Client: What surface does this minibinder cover on its target, an FAD-binding oxidoreductase from Gammaproteobacteria?

The target sequence: MIRGLVSLLWIIAFSSNAQQAKLAPFTTDGCSLFPDGTLASSEQWLHCCVQHDFDYWQGGTAKQRQRSDRELLLCVAKAGHPHIASLMLTGVRVGGHPYWYTPFRWGYGWPYPKAYAELTPAEMQLVEQRVLEIPAELLKLLEME

The starting binder: MSDFERFLEQMRRDAEALLDIAERELEKVKDDPERAREVARNILLAARDLYDQQQDEFEELLR

Computed backbone of the complex, before any changes:
């Protein structure tokens, strides 16, 4: 009887000790998730990768990830490099799944694991707070078309 | 190369990449049954995500 009550308290304690998710500062390695490391970054498409990393850092729904991956493809192809864009799409589409424990997974700004979900208003506030910390030179890459 | 041939080439590359990741992840947990169960589930979830993306792309091709 007493051992059963202790076991229940253990389960409750685990639930009570769950930390509210904390968002790490935004970081980016550019295009580091690609199979050919020799094409990891170029001035021509660096902004495409930085914008994609910003989406991945904050996470969200599966449809938002699909849109972000398509936008990467289109951005790099628009820079005149459709073959590179195709390789990048494979890398992020396959390697960016939120349950791969990597620094480049969908939702990588949050503690692992971060499931597909619409960000809550509280989570959006944390994103907005971290955006205020982004250096001006990086913000310019995020704003490029 | 036609748009359909390009789609098939992309699909083939994606499938090969997923298999490669799955093999590496399974090797990491071959001696840990609890983690192996989690990795197997994550592989199946990743495969479903890939299928959904490929289906959306295929539907766009047919337009």
């Amino acid at each position: 009887m007493i051992r059963g009550l202790v076991s229940l308290l253990w389960i409750i304690a685990f639930s009570s000790n769950a930390q509210q998710a904390k968002l790490a500062p935004f970081t980016t390695d550019g295009c580091s998730l690609f199979p050919d490391g020799t094409l990891a970054s170029s001035e021509q498409w660096l902004h495409c990768c930085v914008q994609h990393d910003f989406d991945y850092w904050q996470g969200g729904t599966a449809k938002q990830r699909q849109r972000s991956d398509r936008e990467l493809l289109l951005c790099v192809a628009k820079a005149g490099h459709p073959h590179i864009a195709s390789l990048m799409l494979t890398g992020v589409r396959v390697g960016g799944h939120p349950y791969w424990y990597t620094p480049f997974r969908w939702g990588y700004g949050w503690p692992y694991p971060k499931a597909y979900a619409e960000l809550t208003p509280a989570e959006m506030q944390l994103v907005e707070q971290r955006v205020l910390e982004i250096p001006a030179e990086l913000l310019k890459l995020l704003e490029m078309e | 190369m036609s748009d359909f041939e390009r789609f098939l080439e992309q699909m083939r590359r994606d499938a090969e990449a997923l298999l490669d990741i799955a093999e590496r992840e399974l090797e990491k947990v071959k001696d840990d049954p609890e983690r192996a169960r989690e990795v197997a589930r994550n592989i199946l979830l990743a495969a479903r995500d890939l299928y959904d993306q490929q289906q959306d792309e295929f539907e766009e091709l047919l337009r």

Consultant: Two binder helices lie across a hydrophobic patch, made of the target's V94, Y99 and W100, and a basic region, made of its K63, R65, R70 and R93. Every structure and binding change here is a computed prediction, not a measurement. Each trial mutates the parent, meaning the best design so far.

Client: What does I21->R do in the binder's first helix?

Consultant: It is predicted to destabilize the complex greatly. I21 rests against target V94 and W100, and with arginine no reliable binding pose emerges. Burying a charge in that patch is probably costly.

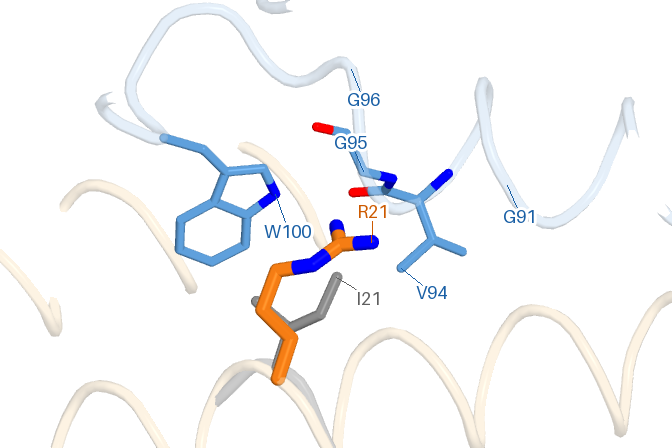
I21->R is overlaid on the parent's pose near target V94 and W100, with the old side chain gray, the new one orange and target residues blue. Here and below, any dashes link polar atoms that lie close in one sampled model; only those that persist from model to model count as bonds in the text.

Client: And A46->H with Q53->E, in the second helix?

Consultant: The pair is predicted to bind far more weakly. In the parent, A46 nestles against target H97 and W100, while Q53 touches target Q66 and hydrogen-bonds to R93. The variant's placement is uncertain. Histidine may crowd its site, but either mutation could be responsible.

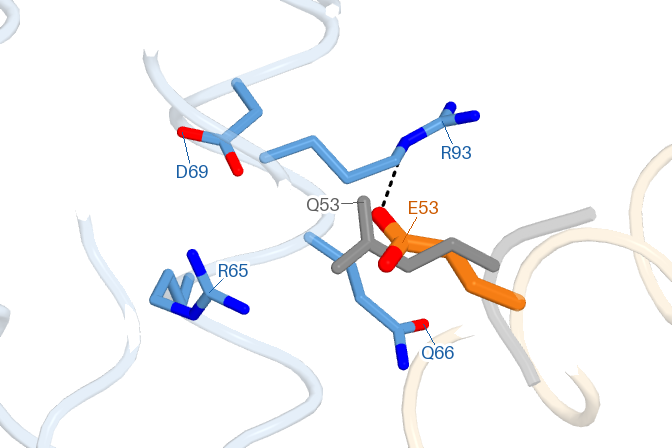
Q53->E is shown with target Q66 and R93.

Client: What about D14->R?

Consultant: Much weaker binding is predicted. D14 hydrogen-bonds to target T90 and forms a salt bridge with R93. Reversing the charge likely turns attraction into repulsion, though there is no dependable structure to confirm it.

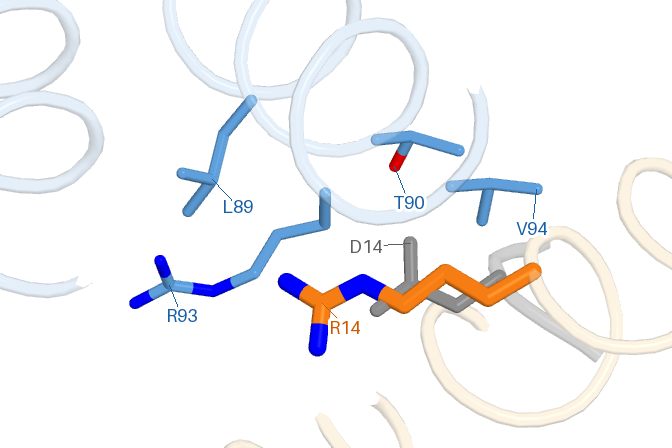
D14->R is shown beside target T90 and R93.

Client: How do N42->Y, L50->F and E60->K fare?

Consultant: Together they are predicted to destabilize the complex severely. N42 hydrogen-bonds to the backbone of target Y99, L50 leans on target R93 and V94, and E60 pairs with target R70. The variant has no clear pose; added bulk and a lysine facing arginine are both suspects.

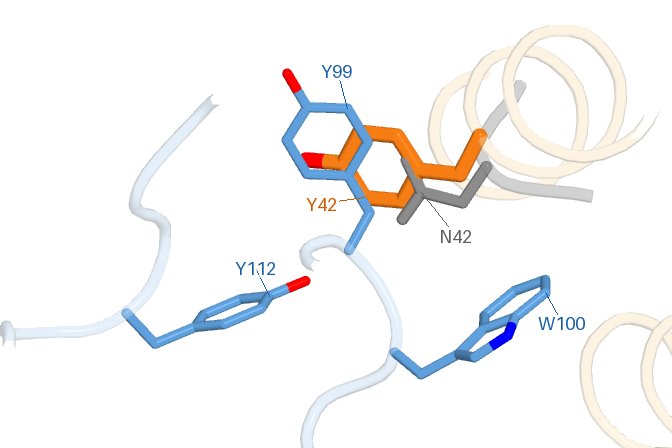
N42->Y is shown near target Y99 and W100.

Client: And N42->F with E57->Y?

Consultant: This variant is predicted to bind much more weakly. Phenylalanine cannot make N42's side-chain hydrogen bond to target Y99, and tyrosine lacks the charge that pairs E57 with target R93. Either loss might matter, but the new contacts are unresolved.

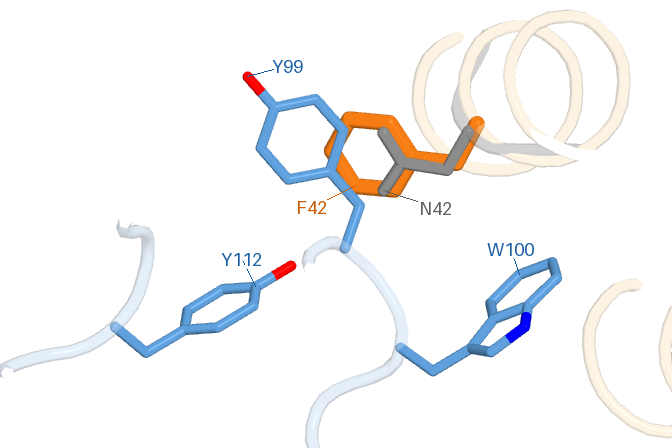
N42->F is shown near target Y99 and W100.

Client: What happens with L45->N and E57->D?

Consultant: They are predicted to stabilize the complex, and both enter the parent. L45 lay against target Y99, whereas N45 only grazes H97. The shorter D57 keeps the salt bridge to target R93, and binder N42 loses its hydrogen bond to Y99. These contacts don't explain the gain.

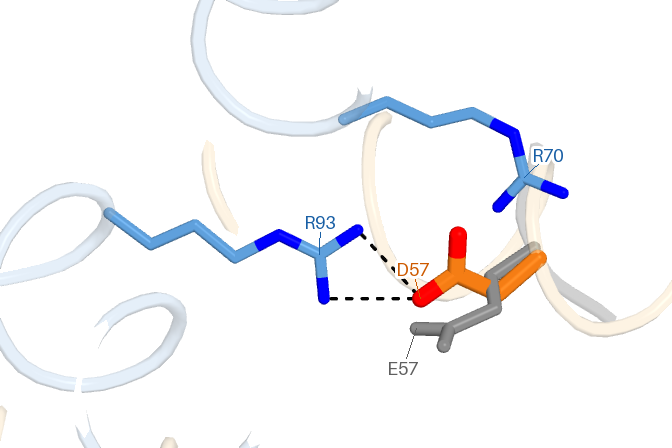
E57->D is shown with target R70 and R93.

Client: How about I43->W with D56->Q?

Consultant: The prediction is weaker binding. W43 contacts target W100, as isoleucine did. D56 has a salt bridge to target K63 and a hydrogen bond to Q66, while glutamine merely brushes Q66. Those losses are a plausible cause, though the trial doesn't isolate them.

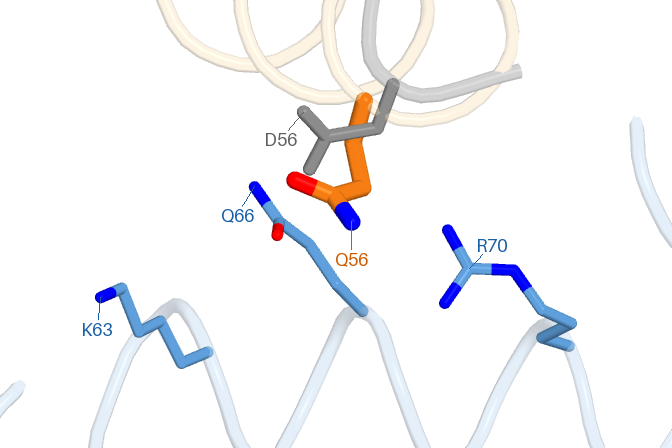
D56->Q is shown with target K63, Q66 and R70.

Client: And D56->P?

Consultant: It is predicted to destabilize the complex sharply. Proline removes the carboxylate that engages target K63 and Q66, and may also distort the second helix. No trustworthy pose is found.

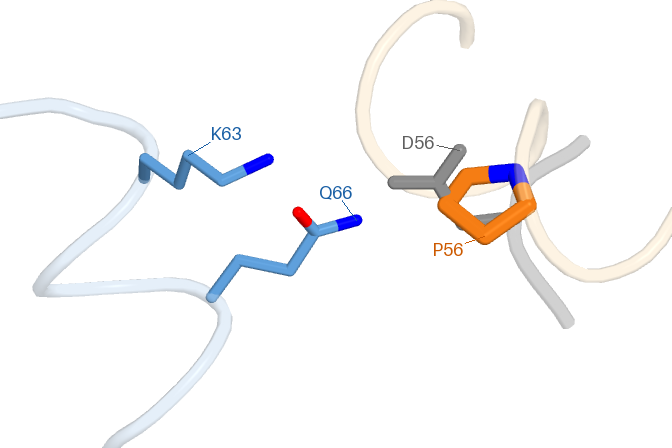
D56->P is shown beside target K63 and Q66.

Client: What does I43->A do?

Consultant: That design is predicted to bind more weakly. Isoleucine sits against target W100, which alanine hardly reaches, so the position seems to benefit from enough hydrophobic bulk to meet the ring.

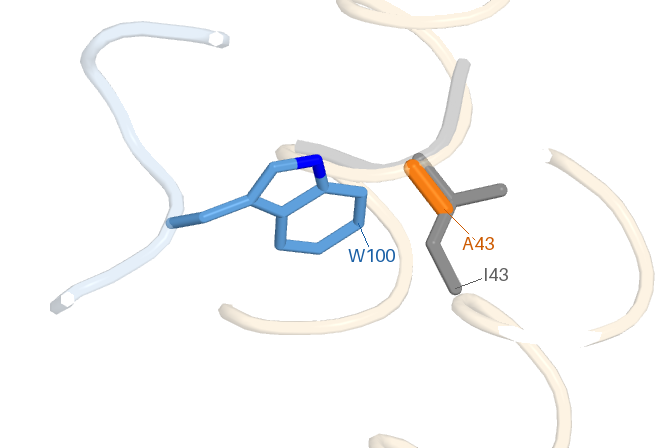
I43->A is shown next to target W100.

Client: What about L18->F, I21->L and D57->N?

Consultant: The combination is predicted to destabilize the complex greatly. L18 and I21 cover target V94, I21 also meets W100, and D57 pairs with target R93. Crowding by phenylalanine or loss of the charge could explain it, but the pose is uncertain and the effects are entangled.

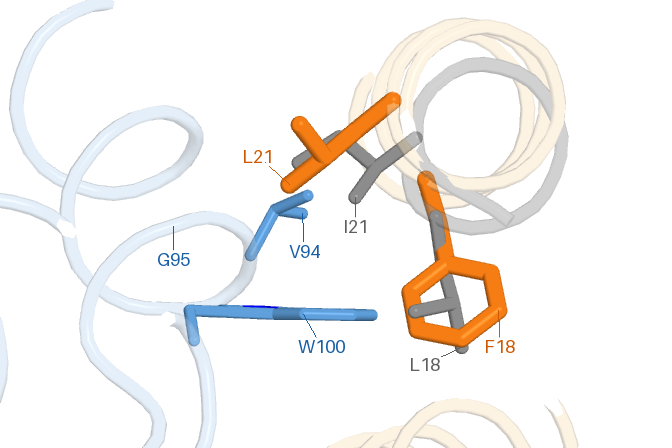
I21->L and L18->F are shown with target V94 and W100.

Client: And D49->W?

Consultant: It is predicted to bind more tightly and becomes the parent. D49 hydrogen-bonded to target H97 and Y116. Tryptophan gives up those bonds, stays against Y116 and spreads over target R65, Q66 and R93. Long polar side chains offer surfaces an aromatic ring can cover, which probably helps. New hydrogen bonds also link the binder's N42 backbone to target H97, and its Q53 to target Q66.

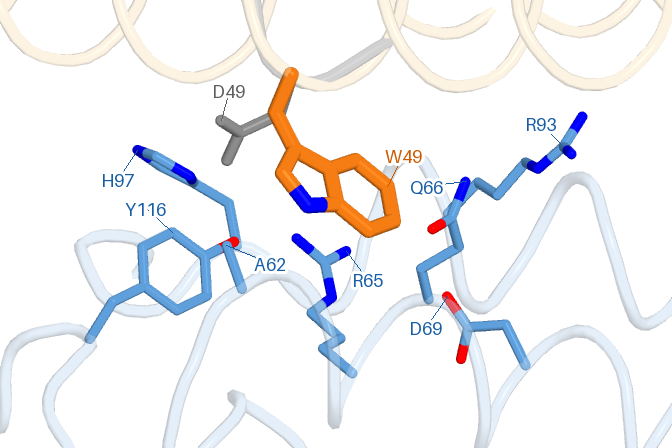
D49->W is shown among target R65, Q66, R93, H97 and Y116.

Client: How does D56->I fare?

Consultant: Far weaker binding is predicted. Isoleucine loses the salt bridge to target K63 and the hydrogen bond to Q66, and binder Q53 loses its own bond to Q66. Alongside the glutamine and proline variants, this suggests the carboxylate matters.

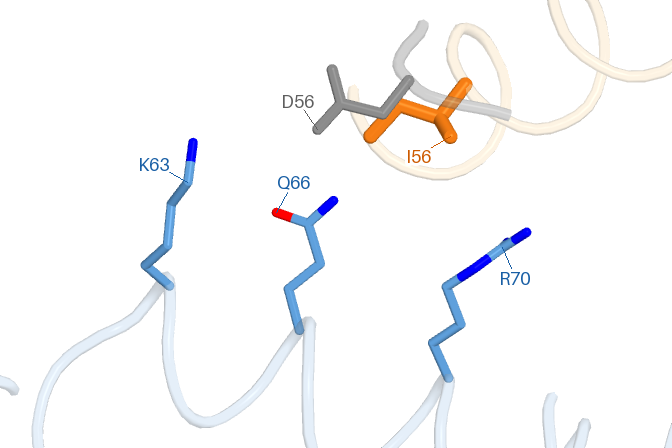
D56->I is shown with target K63, Q66 and R70.

Client: What of R13->K, A46->Y and D56->Q?

Consultant: They are predicted to destabilize the complex severely. R13 hydrogen-bonds to target S86 and lies along L87 and T90, A46 fits against target H97 and W100, and D56 pairs with target K63. The variant cannot be placed reliably. Bulk at 46 and loss of the acid echo earlier setbacks, but neither is isolated here.

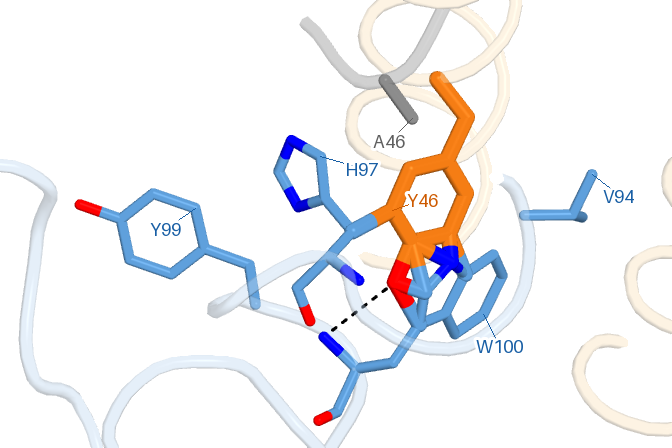
A46->Y is shown near target H97 and W100.

Client: And D14->E, I21->L and Q55->R?

Consultant: This set is predicted to stabilize the complex, so all three carry forward. E14 keeps the salt bridge to target R93 and still touches T90, without the hydrogen bond. L21 covers target V94 and W100 as isoleucine did, and neither residue at binder position 55 makes a lasting contact. The contacts leave the gain unexplained, but L21 is evidently tolerated here.

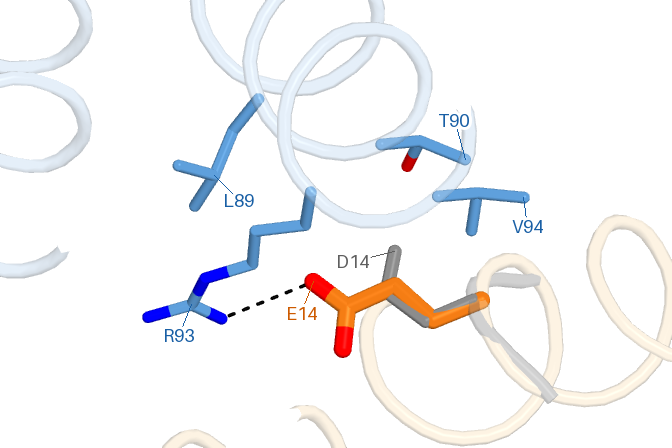
D14->E is shown beside target T90 and R93.

Client: What happens with L21->F and Q53->Y?

Consultant: The result is predicted to bind much more weakly. F21 keeps target W100 but loses V94. Y53 hydrogen-bonds to the backbone of target A62 instead of to Q66, and leaves R93. Binder W49 shifts from target R65 to A62, and binder R13 loses packing, so the larger rings may disturb the overall fit.

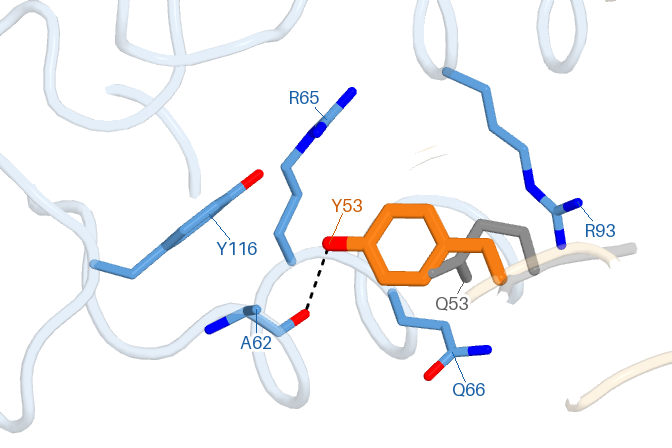
Q53->Y is shown with target A62, Q66 and R93.

Client: How about Q10->K, E14->D and W49->E?

Consultant: They are predicted to destabilize the complex greatly. Q10's hydrogen bonds to target S86 and T90 give way to a lysine touching L89, close to the like charge of R93. D14 hydrogen-bonds to target T90 but lacks the R93 salt bridge. E49 gains a salt bridge to target R65 and hydrogen bonds to H97 and Y116, yet gives up most of tryptophan's packing. Repulsion and lost packing may both contribute.

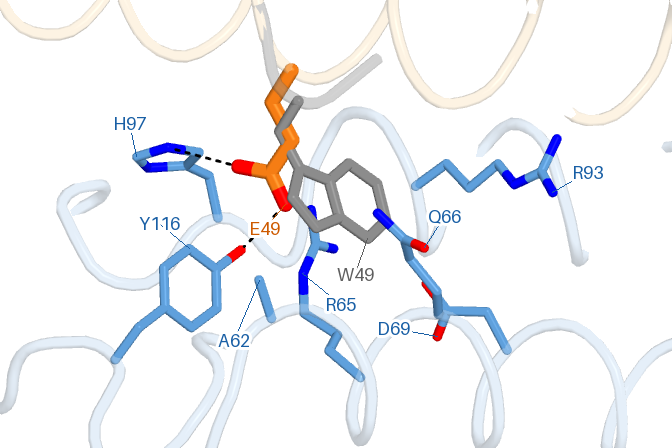
W49->E is shown among target R65, H97 and Y116.

Client: Which design is best overall?

Consultant: The one carrying D14->E, I21->L, L45->N, D49->W, Q55->R and E57->D, which is predicted to bind far more tightly than the start.

Its sequence: MSDFERFLEQMRREAEALLDLAERELEKVKDDPERAREVARNILNAARWLYDQQRDDFEELLR

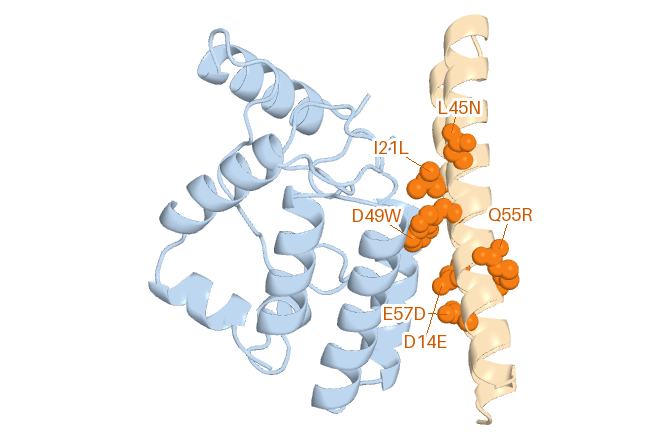
The final complex is shown with the target pale blue, the binder pale orange and side chains that differ from the start as orange spheres.

Client: So what does this target want from a binder?

Consultant: The predictions favor acids facing its basic region: binder E14 at target R93, D56 at K63, D57 at R70 and R93, and E60 at R70. Single mutations support this at 14 and 56. They also favor tryptophan at binder position 49, covering target R65, Q66, R93 and Y116, and aliphatic side chains at 18, 21 and 43 over target V94 and W100. The best design retains Q10, R13 and Q53 as hydrogen-bonding partners.

The predictions argue against positive charge at binder positions 14 and 21, shrinking 43, and removing the acid at 56. Rings at 18, 21, 42, 46, 50 or 53 and lysine at 10 or 60 also look risky, though that evidence comes only from combined mutations.